Designing a minibinder for a Croceitalea FeoA family protein

The target is a FeoA family protein from Croceitalea, possibly a single domain of it: MATVAELKKGQKGIIKEFSDAFLPIKLLELGCLPGNMVELVQVAPLKDPIYINVNGSHISIRRSVAAQIELDIIEDTPVL

The starting binder is an 84-residue miniprotein: DKADRVLRRAFNRFSRLLRIAMGGKEKLRPTLTREGNTVTLNIREKSGKEQLVILLDDNVGDPKEVEDFFLSVLEQFVEIKKSQ

The two are predicted to dock like this:
Amino acid sequence: MATVAELKKGQKGIIKEFSDAFLPIKLLELGCLPGNMVELVQVAPLKDPIYINVNGSHISIRRSVAAQIELDIIEDTPVL
Amino acid sequence: DKADRVLRRAFNRFSRLLRIAMGGKEKLRPTLTREGNTVTLNIREKSGKEQLVILLDDNVGDPKEVEDFFLSVLEQFVEIKKSQ
Repeated sequence: MATVAELKKGQKGIIKEFSDAFLPIKLLELGCLPGNMVELVQVAPLKDPIYINVNGSHISIRRSVAAQIELDIIEDTPVL
Repeated sequence: DKADRVLRRAFNRFSRLLRIAMGGKEKLRPTLTREGNTVTLNIREKSGKEQLVILLDDNVGDPKEVEDFFLSVLEQFVEIKKSQ
């Protein structure tokens, strides 16, 4: 099971489901919904919070919140 | 009410430390808004108009954890500015 907390810089995933019903409503309003894409934008040296692009919105969230967002990681196309 | 007091103290400290860390070269006006269980910290930059939005959930009731989180946000912001 992969979550947003496990993305690497530049890696993308499609939101699948939430592992807990306690996701903040503000994240839903910003587009953290099943079917939407998430990209990890900033490699955080401190690991918390992380800076992500959710369906065009740029936000910083705690890794504990990111770990509740289950996704399907989009495989990168290999260069040759 | 007690949560409001904790948040105001942490935000005031964050704002003071941010001003020091940026050396006064950039006028940053962070704002804190609270909507139910969700707290949003916005940082607007004049040079890049970049906005960092941080969301806290409601199972963080410890004042120490709130202060630690604001410090982590400060460190992340400083690192972002160092890289560009």

All structures and binding outcomes here are computational estimates, and none has been measured.

What does Ile54Phe/Glu75Thr do to the starting binder, which serves as the parent sequence until a candidate improves on it?

Result: The pair is expected to hurt, and is dropped. Ile54, on the binder's third strand, rests against target Ser60, while Glu75, in its second helix, only grazes target Leu46. The candidate cannot be placed reliably on the target. An aromatic ring may crowd the space beside Ser60, though either replacement could be responsible.

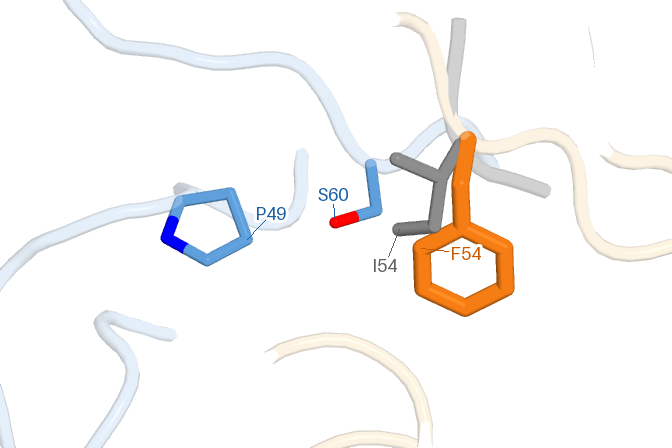
Ile54Phe near target Pro49 and Ser60, with the old side chain gray, the new one orange and target residues blue. The close-ups each come from a single predicted structure, whose polar contacts are dashed; a bond that most other predictions lack is treated as absent in the text.

How does Asp57Glu/Glu79Pro compare with the parent sequence?

Result: This is a predicted loss, so neither replacement stays. Binder Asp57, in the loop after the third strand, only brushes target Val65, and binder Glu79 has no lasting contact, yet the candidate's position becomes uncertain. Proline lacks the backbone NH that a helix needs, so it may disturb the second helix.

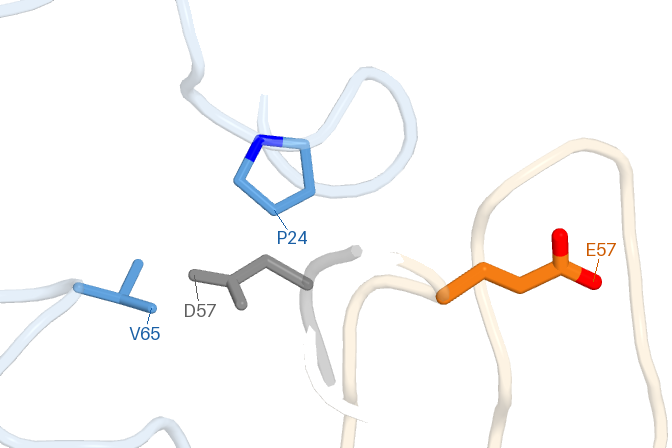
Asp57Glu laid onto the earlier design's pose, near target Pro24 and Val65.

Can the binder take Leu52Lys on its third strand together with Phe69Gln in its second helix?

Result: The modelled interaction gets weaker, and Leu52Lys/Phe69Gln is discarded. Leu52 lies against target Tyr51 and Phe69 against target Arg62. With both made polar, no dependable complex emerges. Lost hydrophobic packing is a likely cause, but the two effects cannot be separated.

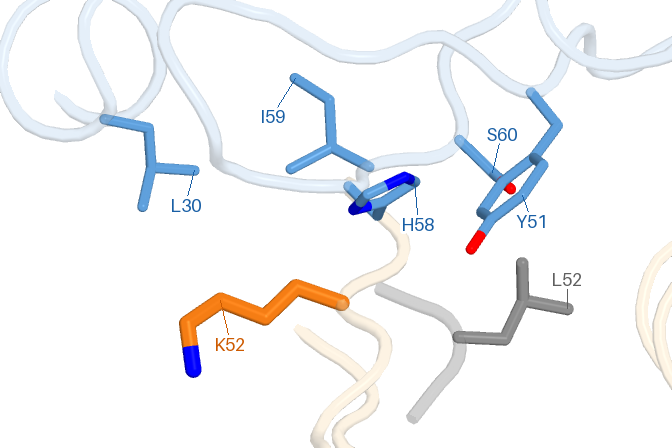
Leu52Lys among target Leu30, Tyr51, His58, Ile59 and Ser60.

What follows from introducing two glutamines with Leu55Gln/Glu79Gln?

Result: The pair is predicted to diminish binding, and the parent sequence stands. Binder Leu55 nestles among target Lys26, Leu27 and Ile61, whereas binder Glu79 holds no contact. The candidate finds no convincing placement, probably because an amide is a poor substitute for leucine in a largely nonpolar pocket.

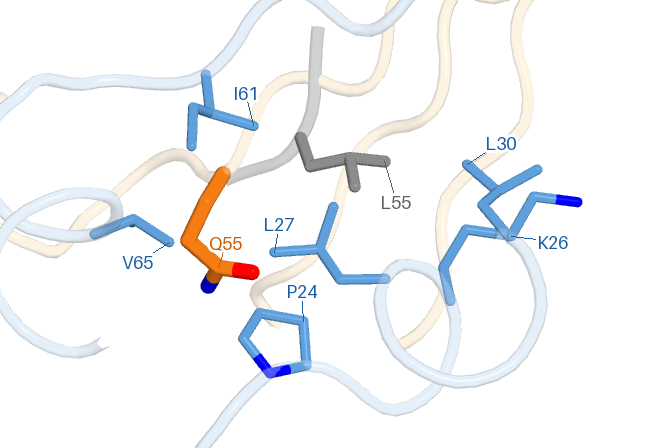
Leu55Gln near target Lys26, Leu27, Leu30 and Ile61.

What about Gln51Leu/Leu56Phe, both on the third strand?

Result: This candidate is a predicted gain and becomes the parent sequence. Binder position 51 gives up a faint contact with target His58, while Phe56 leans on target Arg62, which Leu56 hardly reached. Binder Leu55 adds a backbone hydrogen bond to Arg62, and binder Asp57 gains a salt bridge to Arg62 and a hydrogen bond to target Ser64. The end of the strand seems better anchored, though neither replacement can claim that alone.

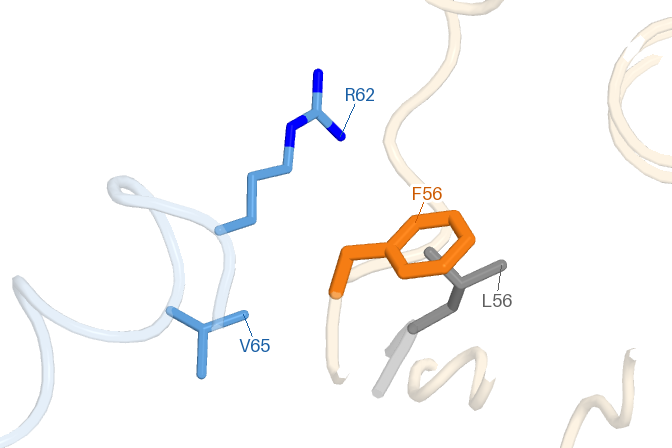
Leu56Phe beside target Arg62 and Val65.

How does the new parent sequence respond to Ile54Tyr/Ile80Leu?

Result: These replacements are expected to hurt and are not kept. Binder Ile54 touches target Pro49 and Ser60, and Ile80, near the end of the second helix, touches target Tyr51. The candidate has no well-defined bound position. This echoes the candidate carrying Phe54 and suggests little room for a ring there, although Leu80 may contribute.

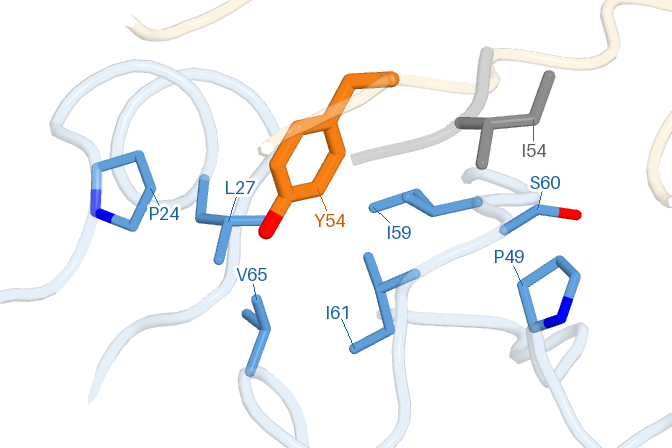
Ile54Tyr with target residues including Pro49, Ile59, Ser60 and Ile61.

What happens with larger aromatic side chains at two strand positions, Thr38Tyr/Leu55Trp?

Result: Modelled binding weakens, so both are dropped. On the binder's second strand, Tyr38 keeps only a trace of threonine's contact with target Pro24. Trp55 reaches Pro24 and retains target Lys26 and Leu27, but loses target Leu30, Ile61 and the backbone bond to Arg62. Binder Asp57 also releases target Ser64. Despite new contacts from binder Val53 and Gln76, tryptophan may be too bulky to settle where leucine does.

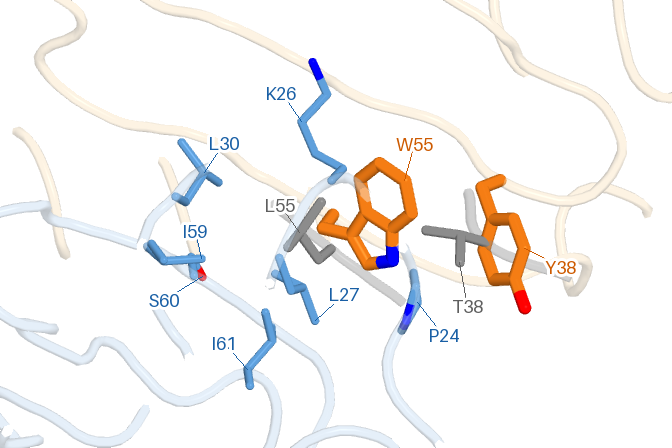
Leu55Trp and Thr38Tyr near target Pro24, Lys26, Leu27, Leu30 and Ile61.

Does Ile54Val/Phe56Met make a difference?

Result: Predicted binding is about the same, and the parent sequence is retained. Binder Val54 keeps target Ser60 but loses Pro49, and Met56 gives up the contact with target Arg62. That arginine trades its salt bridge with binder Asp57 for one with binder Glu65, which may compensate. Valine, branched like isoleucine, appears acceptable at position 54.

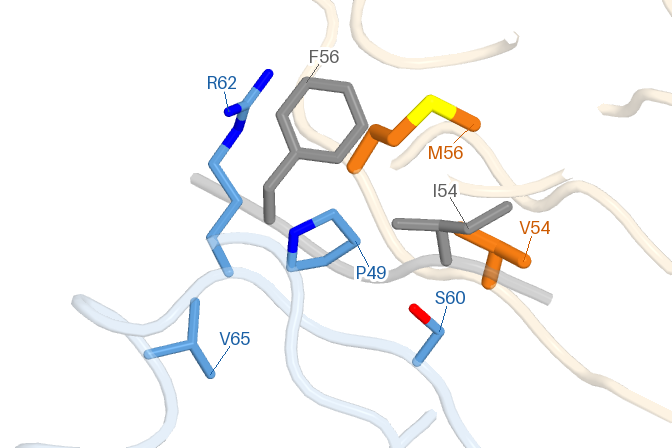
Ile54Val and Phe56Met near target Pro49, Ser60, Arg62 and Val65.

How do two isoleucines fare in Leu52Ile/Ser72Ile?

Result: The outcome is a predicted loss, and neither is carried forward. Binder Ile52 loses leucine's contact with target Tyr51 and only skims target His58 and Ser60. In the second helix, Ser72 touches target Leu46 and hydrogen-bonds to the backbone of target Asp48. Ile72 meets target Pro49 instead and has no hydroxyl for that bond. The binder's hydrogen bonds to target Arg62 and Ser64 also go, so side-chain shape, polarity or both may matter.

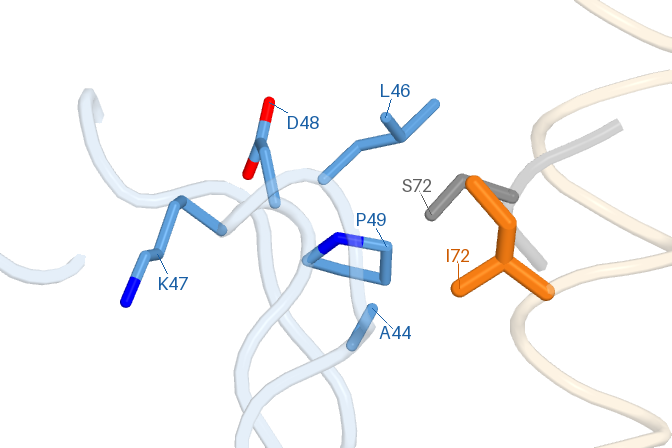
Ser72Ile beside target Ala44, Leu46, Lys47, Asp48 and Pro49.

What is the effect of Ala3Glu/Val73Ala, one replacement in each helix?

Result: The pair is predicted to boost binding and enters the parent sequence. Binder position 3 stays clear of the target, and Ala73 touches target Pro49 more lightly than valine did. Binder Leu52 gains target His58 and Ile59, and binder Val53 gains target Leu30, while the hydrogen bonds from binder Leu55 to target Arg62 and from binder Asp57 to target Ser64 disappear. A smaller residue at 73 may let the strand settle differently, but an indirect effect of Glu3 remains possible.

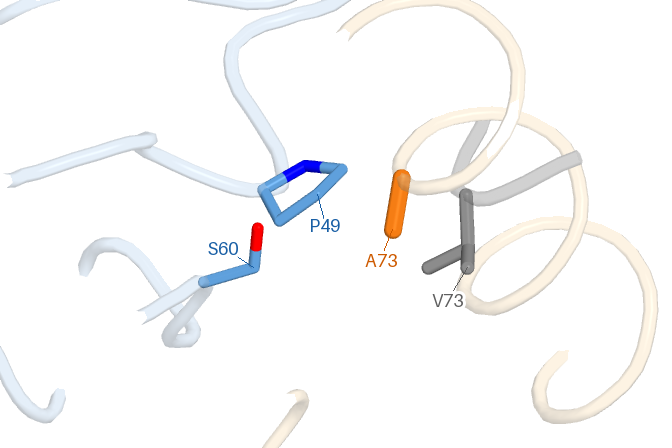
Val73Ala next to target Pro49 and Ser60.

What do two charges in the second helix, Ser72Glu/Phe77Lys, bring?

Result: They bring a large predicted loss and are discarded. In the parent sequence, Ser72 sits against target Pro49 and Phe77 just reaches target Tyr51. The candidate cannot be positioned with any certainty. Glu72 might be repelled by nearby target Asp48, and Lys77 removes a hydrophobic ring that may also support the binder's fold.

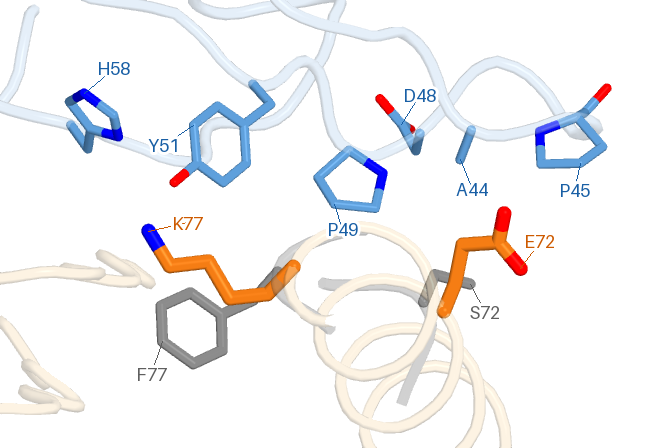
Ser72Glu and Phe77Lys laid onto the earlier design's pose, near target Asp48, Pro49, Tyr51 and His58.

And what of Val53Gln/Leu55Lys on the third strand?

Result: The modelled interaction gets much weaker, leaving the parent sequence in place. Binder Val53 contacts target Leu30, and Leu55 contacts target Lys26, Leu27, Ile59 and Ile61. Their backbones pair with the target strand at His58 and Ser60. No credible complex survives the replacements, plausibly because polar groups now face a greasy patch and Lys55 brings a positive charge toward target Lys26.

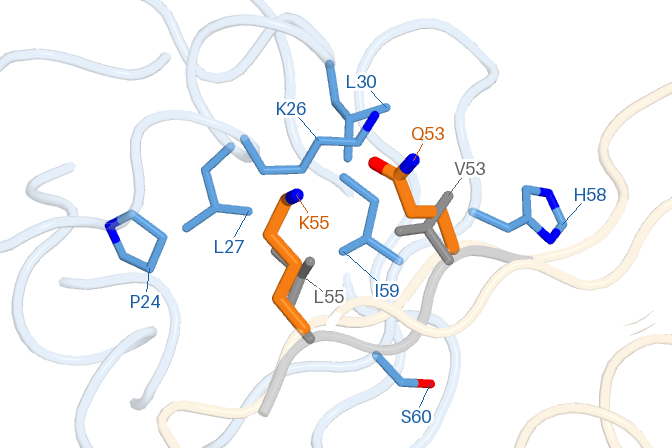
Leu55Lys and Val53Gln laid onto the earlier design's pose, near target Lys26, Leu27, Leu30, His58, Ile59 and Ser60.

Does Thr33Arg, on the binder's first strand, matter?

Result: Expected binding hardly changes, and threonine stays. Neither side chain holds a contact with the target, which fits the outcome. Binder Ser72 and Gln76 lose their packing against target Pro49, at no evident cost.

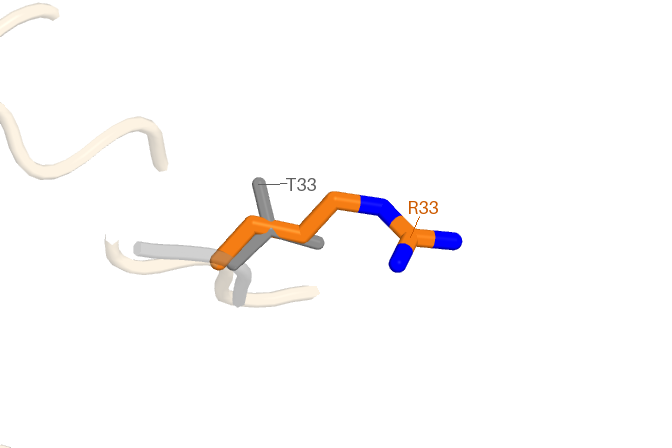
Thr33Arg, with no target residue close enough to be drawn.

What does removing one methyl group with Ile80Val do?

Result: It is expected to help, and Val80 joins the parent sequence. Binder Ile80 touches target Val41 and Tyr51, whereas valine keeps only Tyr51. This replacement is made alone, so the gain is its own, but the contacts do not explain it. Perhaps the shorter side chain fits more easily against the ring.

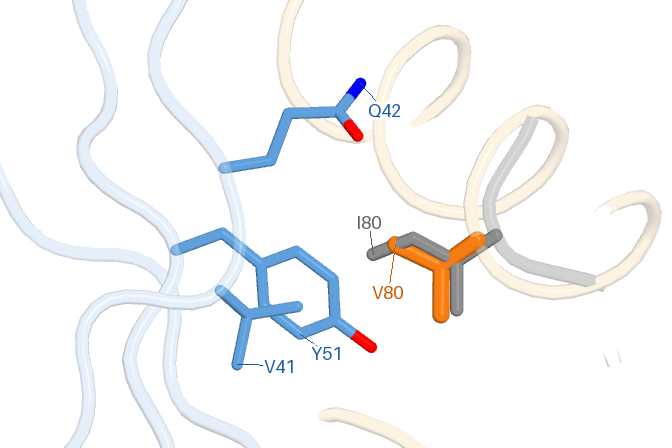
Ile80Val near target Val41, Gln42 and Tyr51.

How does Thr38Leu/Val80Arg compare?

Result: This candidate is predicted to diminish binding and is set aside. Binder Leu38 makes firmer contact with target Pro24 than threonine does, while Arg80 leaves target Tyr51 for target Val41. Losing a compact nonpolar partner for the tyrosine may be the cost, although Leu38 cannot be cleared.

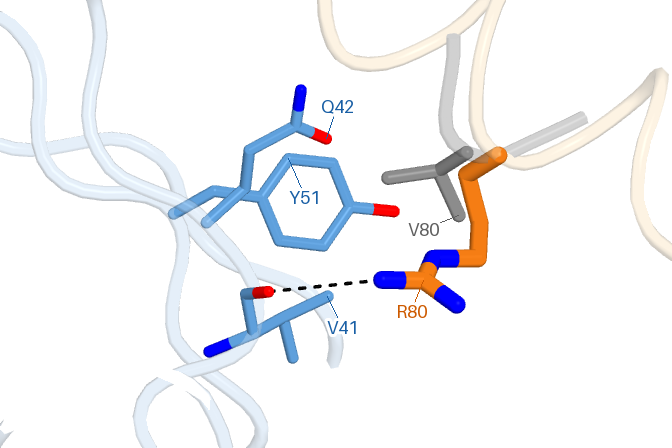
Val80Arg near target Val41, Gln42 and Tyr51.

What comes of Asp1Ser/Phe56Lys?

Result: The modelled interaction gets stronger, and this candidate becomes the parent sequence. Binder position 1 has no lasting target contact in either form. Phe56 by now only grazes target Arg62, and Lys56 puts a like charge near it, which would normally be unfavorable. Binder Asp57 gains target Pro24 and binder Phe77 settles against target Tyr51, while binder Phe69 loses target Ile61 and binder Gln76 loses target Pro49. These shifts do not clearly explain the gain, and neither replacement can be singled out.

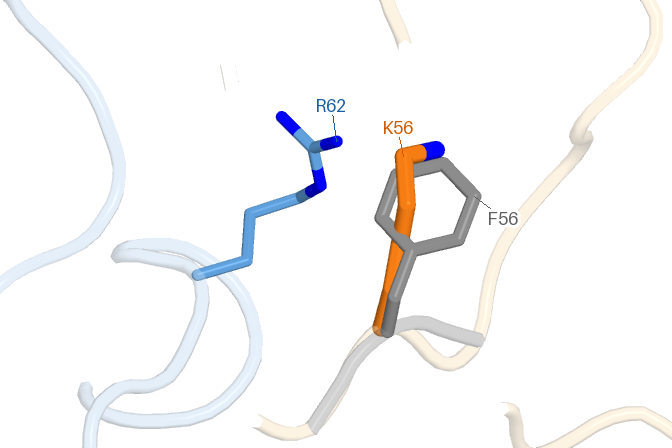
Phe56Lys beside target Arg62.

Can leucine stand in for phenylalanine in the second helix, as Phe69Leu?

Result: The replacement is expected to hurt severely, so Phe69 remains. Its ring lies against target Asp48, Pro49 and Arg62, and with leucine the binder has no reliable placement. Hydrophobicity alone is evidently not enough. A broad, flat ring probably suits the proline and arginine, which also fits the earlier loss with Gln69.

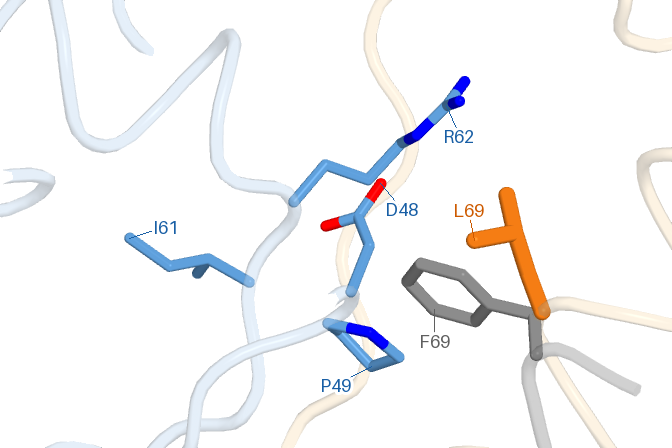
Phe69Leu among target Asp48, Pro49, Ile61 and Arg62.

What about the same exchange two turns along the helix, Phe77Leu?

Result: It gives a predicted loss and is not adopted. Leu77 still touches target Tyr51, but binder Leu55 loses target Ile59 and Ile61. The larger ring may help hold the helix and strand in the arrangement that seats Leu55, in keeping with the loss when Lys77 was present.

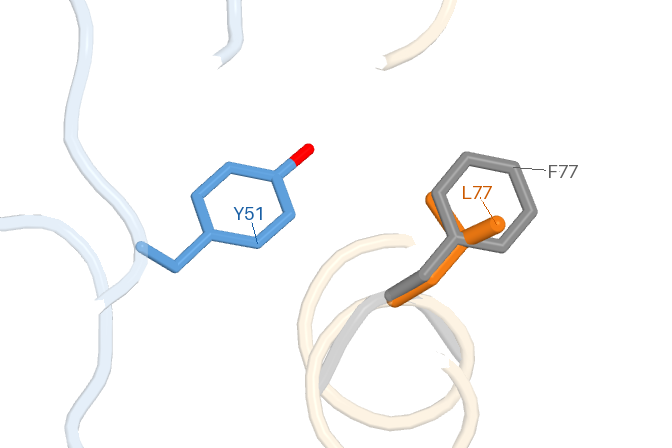
Phe77Leu beside target Tyr51.

How does Glu79Val, near the end of that helix, fare?

Result: Predicted binding is essentially unchanged, and the parent sequence is kept. Glutamate and valine both merely brush target Gln42, so the charge at this binder position seems to matter little.

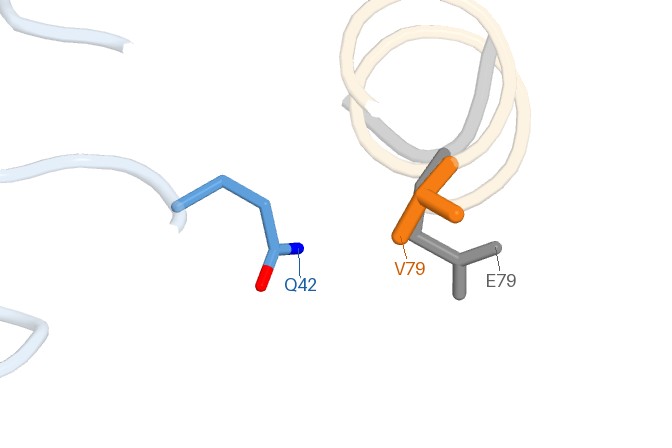
Glu79Val near target Gln42.

The best design carries Asp1Ser/Ala3Glu/Gln51Leu/Leu56Lys/Val73Ala/Ile80Val. It has a confidently modelled interface and is predicted to bind far better than the starting binder.

Its sequence is: SKEDRVLRRAFNRFSRLLRIAMGGKEKLRPTLTREGNTVTLNIREKSGKELLVILKDDNVGDPKEVEDFFLSALEQFVEVKKSQ

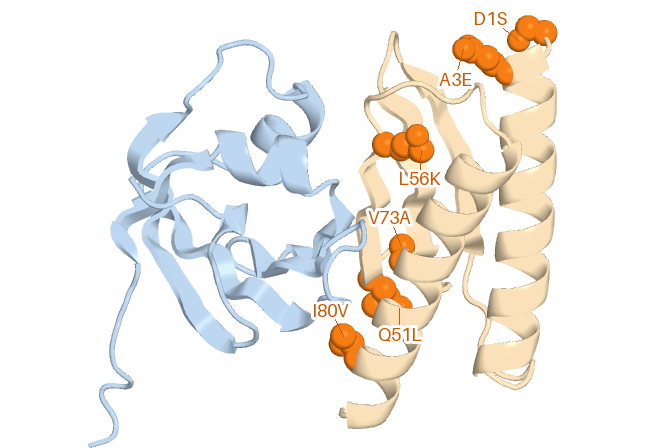
The whole final complex, with the target pale blue, the binder pale orange and side chains that differ from the start shown as orange spheres.

For this target, the predictions favor a binder strand that pairs with the backbone of target His58 and Ser60 and carries medium-sized nonpolar side chains. Binder Leu52 covers target Tyr51, His58 and Ile59, Val53 meets target Leu30, and Leu55 fills the pocket of target Lys26, Leu27, Ile59 and Ile61. Binder position 54 suits isoleucine and seems to accept valine. Polar replacements at 52, 53 and 55, rings at 54 and tryptophan at 55 all appear in predicted losses, though always alongside another replacement.

On the binder's second helix, the clearest preferences come from single replacements: phenylalanine at 69 against target Asp48, Pro49 and Arg62, and phenylalanine at 77 and valine at 80 against target Tyr51. Less directly, the predictions favor small residues at 72 and 73, with Ser72 hydrogen-bonding to the backbone of target Asp48 and Ala73 resting on target Pro49. Binder Gln76 adds a hydrogen bond to the backbone of Pro49. Charges at 72, 77 and 80 and proline within this helix are best avoided, though each was tried only in a pair.

At the edge of the site, target Arg62 forms modelled salt bridges with binder Asp58 and Glu65, and binder position 56 accepts varied side chains, even lysine. Binder positions 33 and 79 also leave some freedom. Overall, the predictions favor a paired strand, well-fitted nonpolar side chains and two aromatic rings on the helix, with charged groups kept to the rim.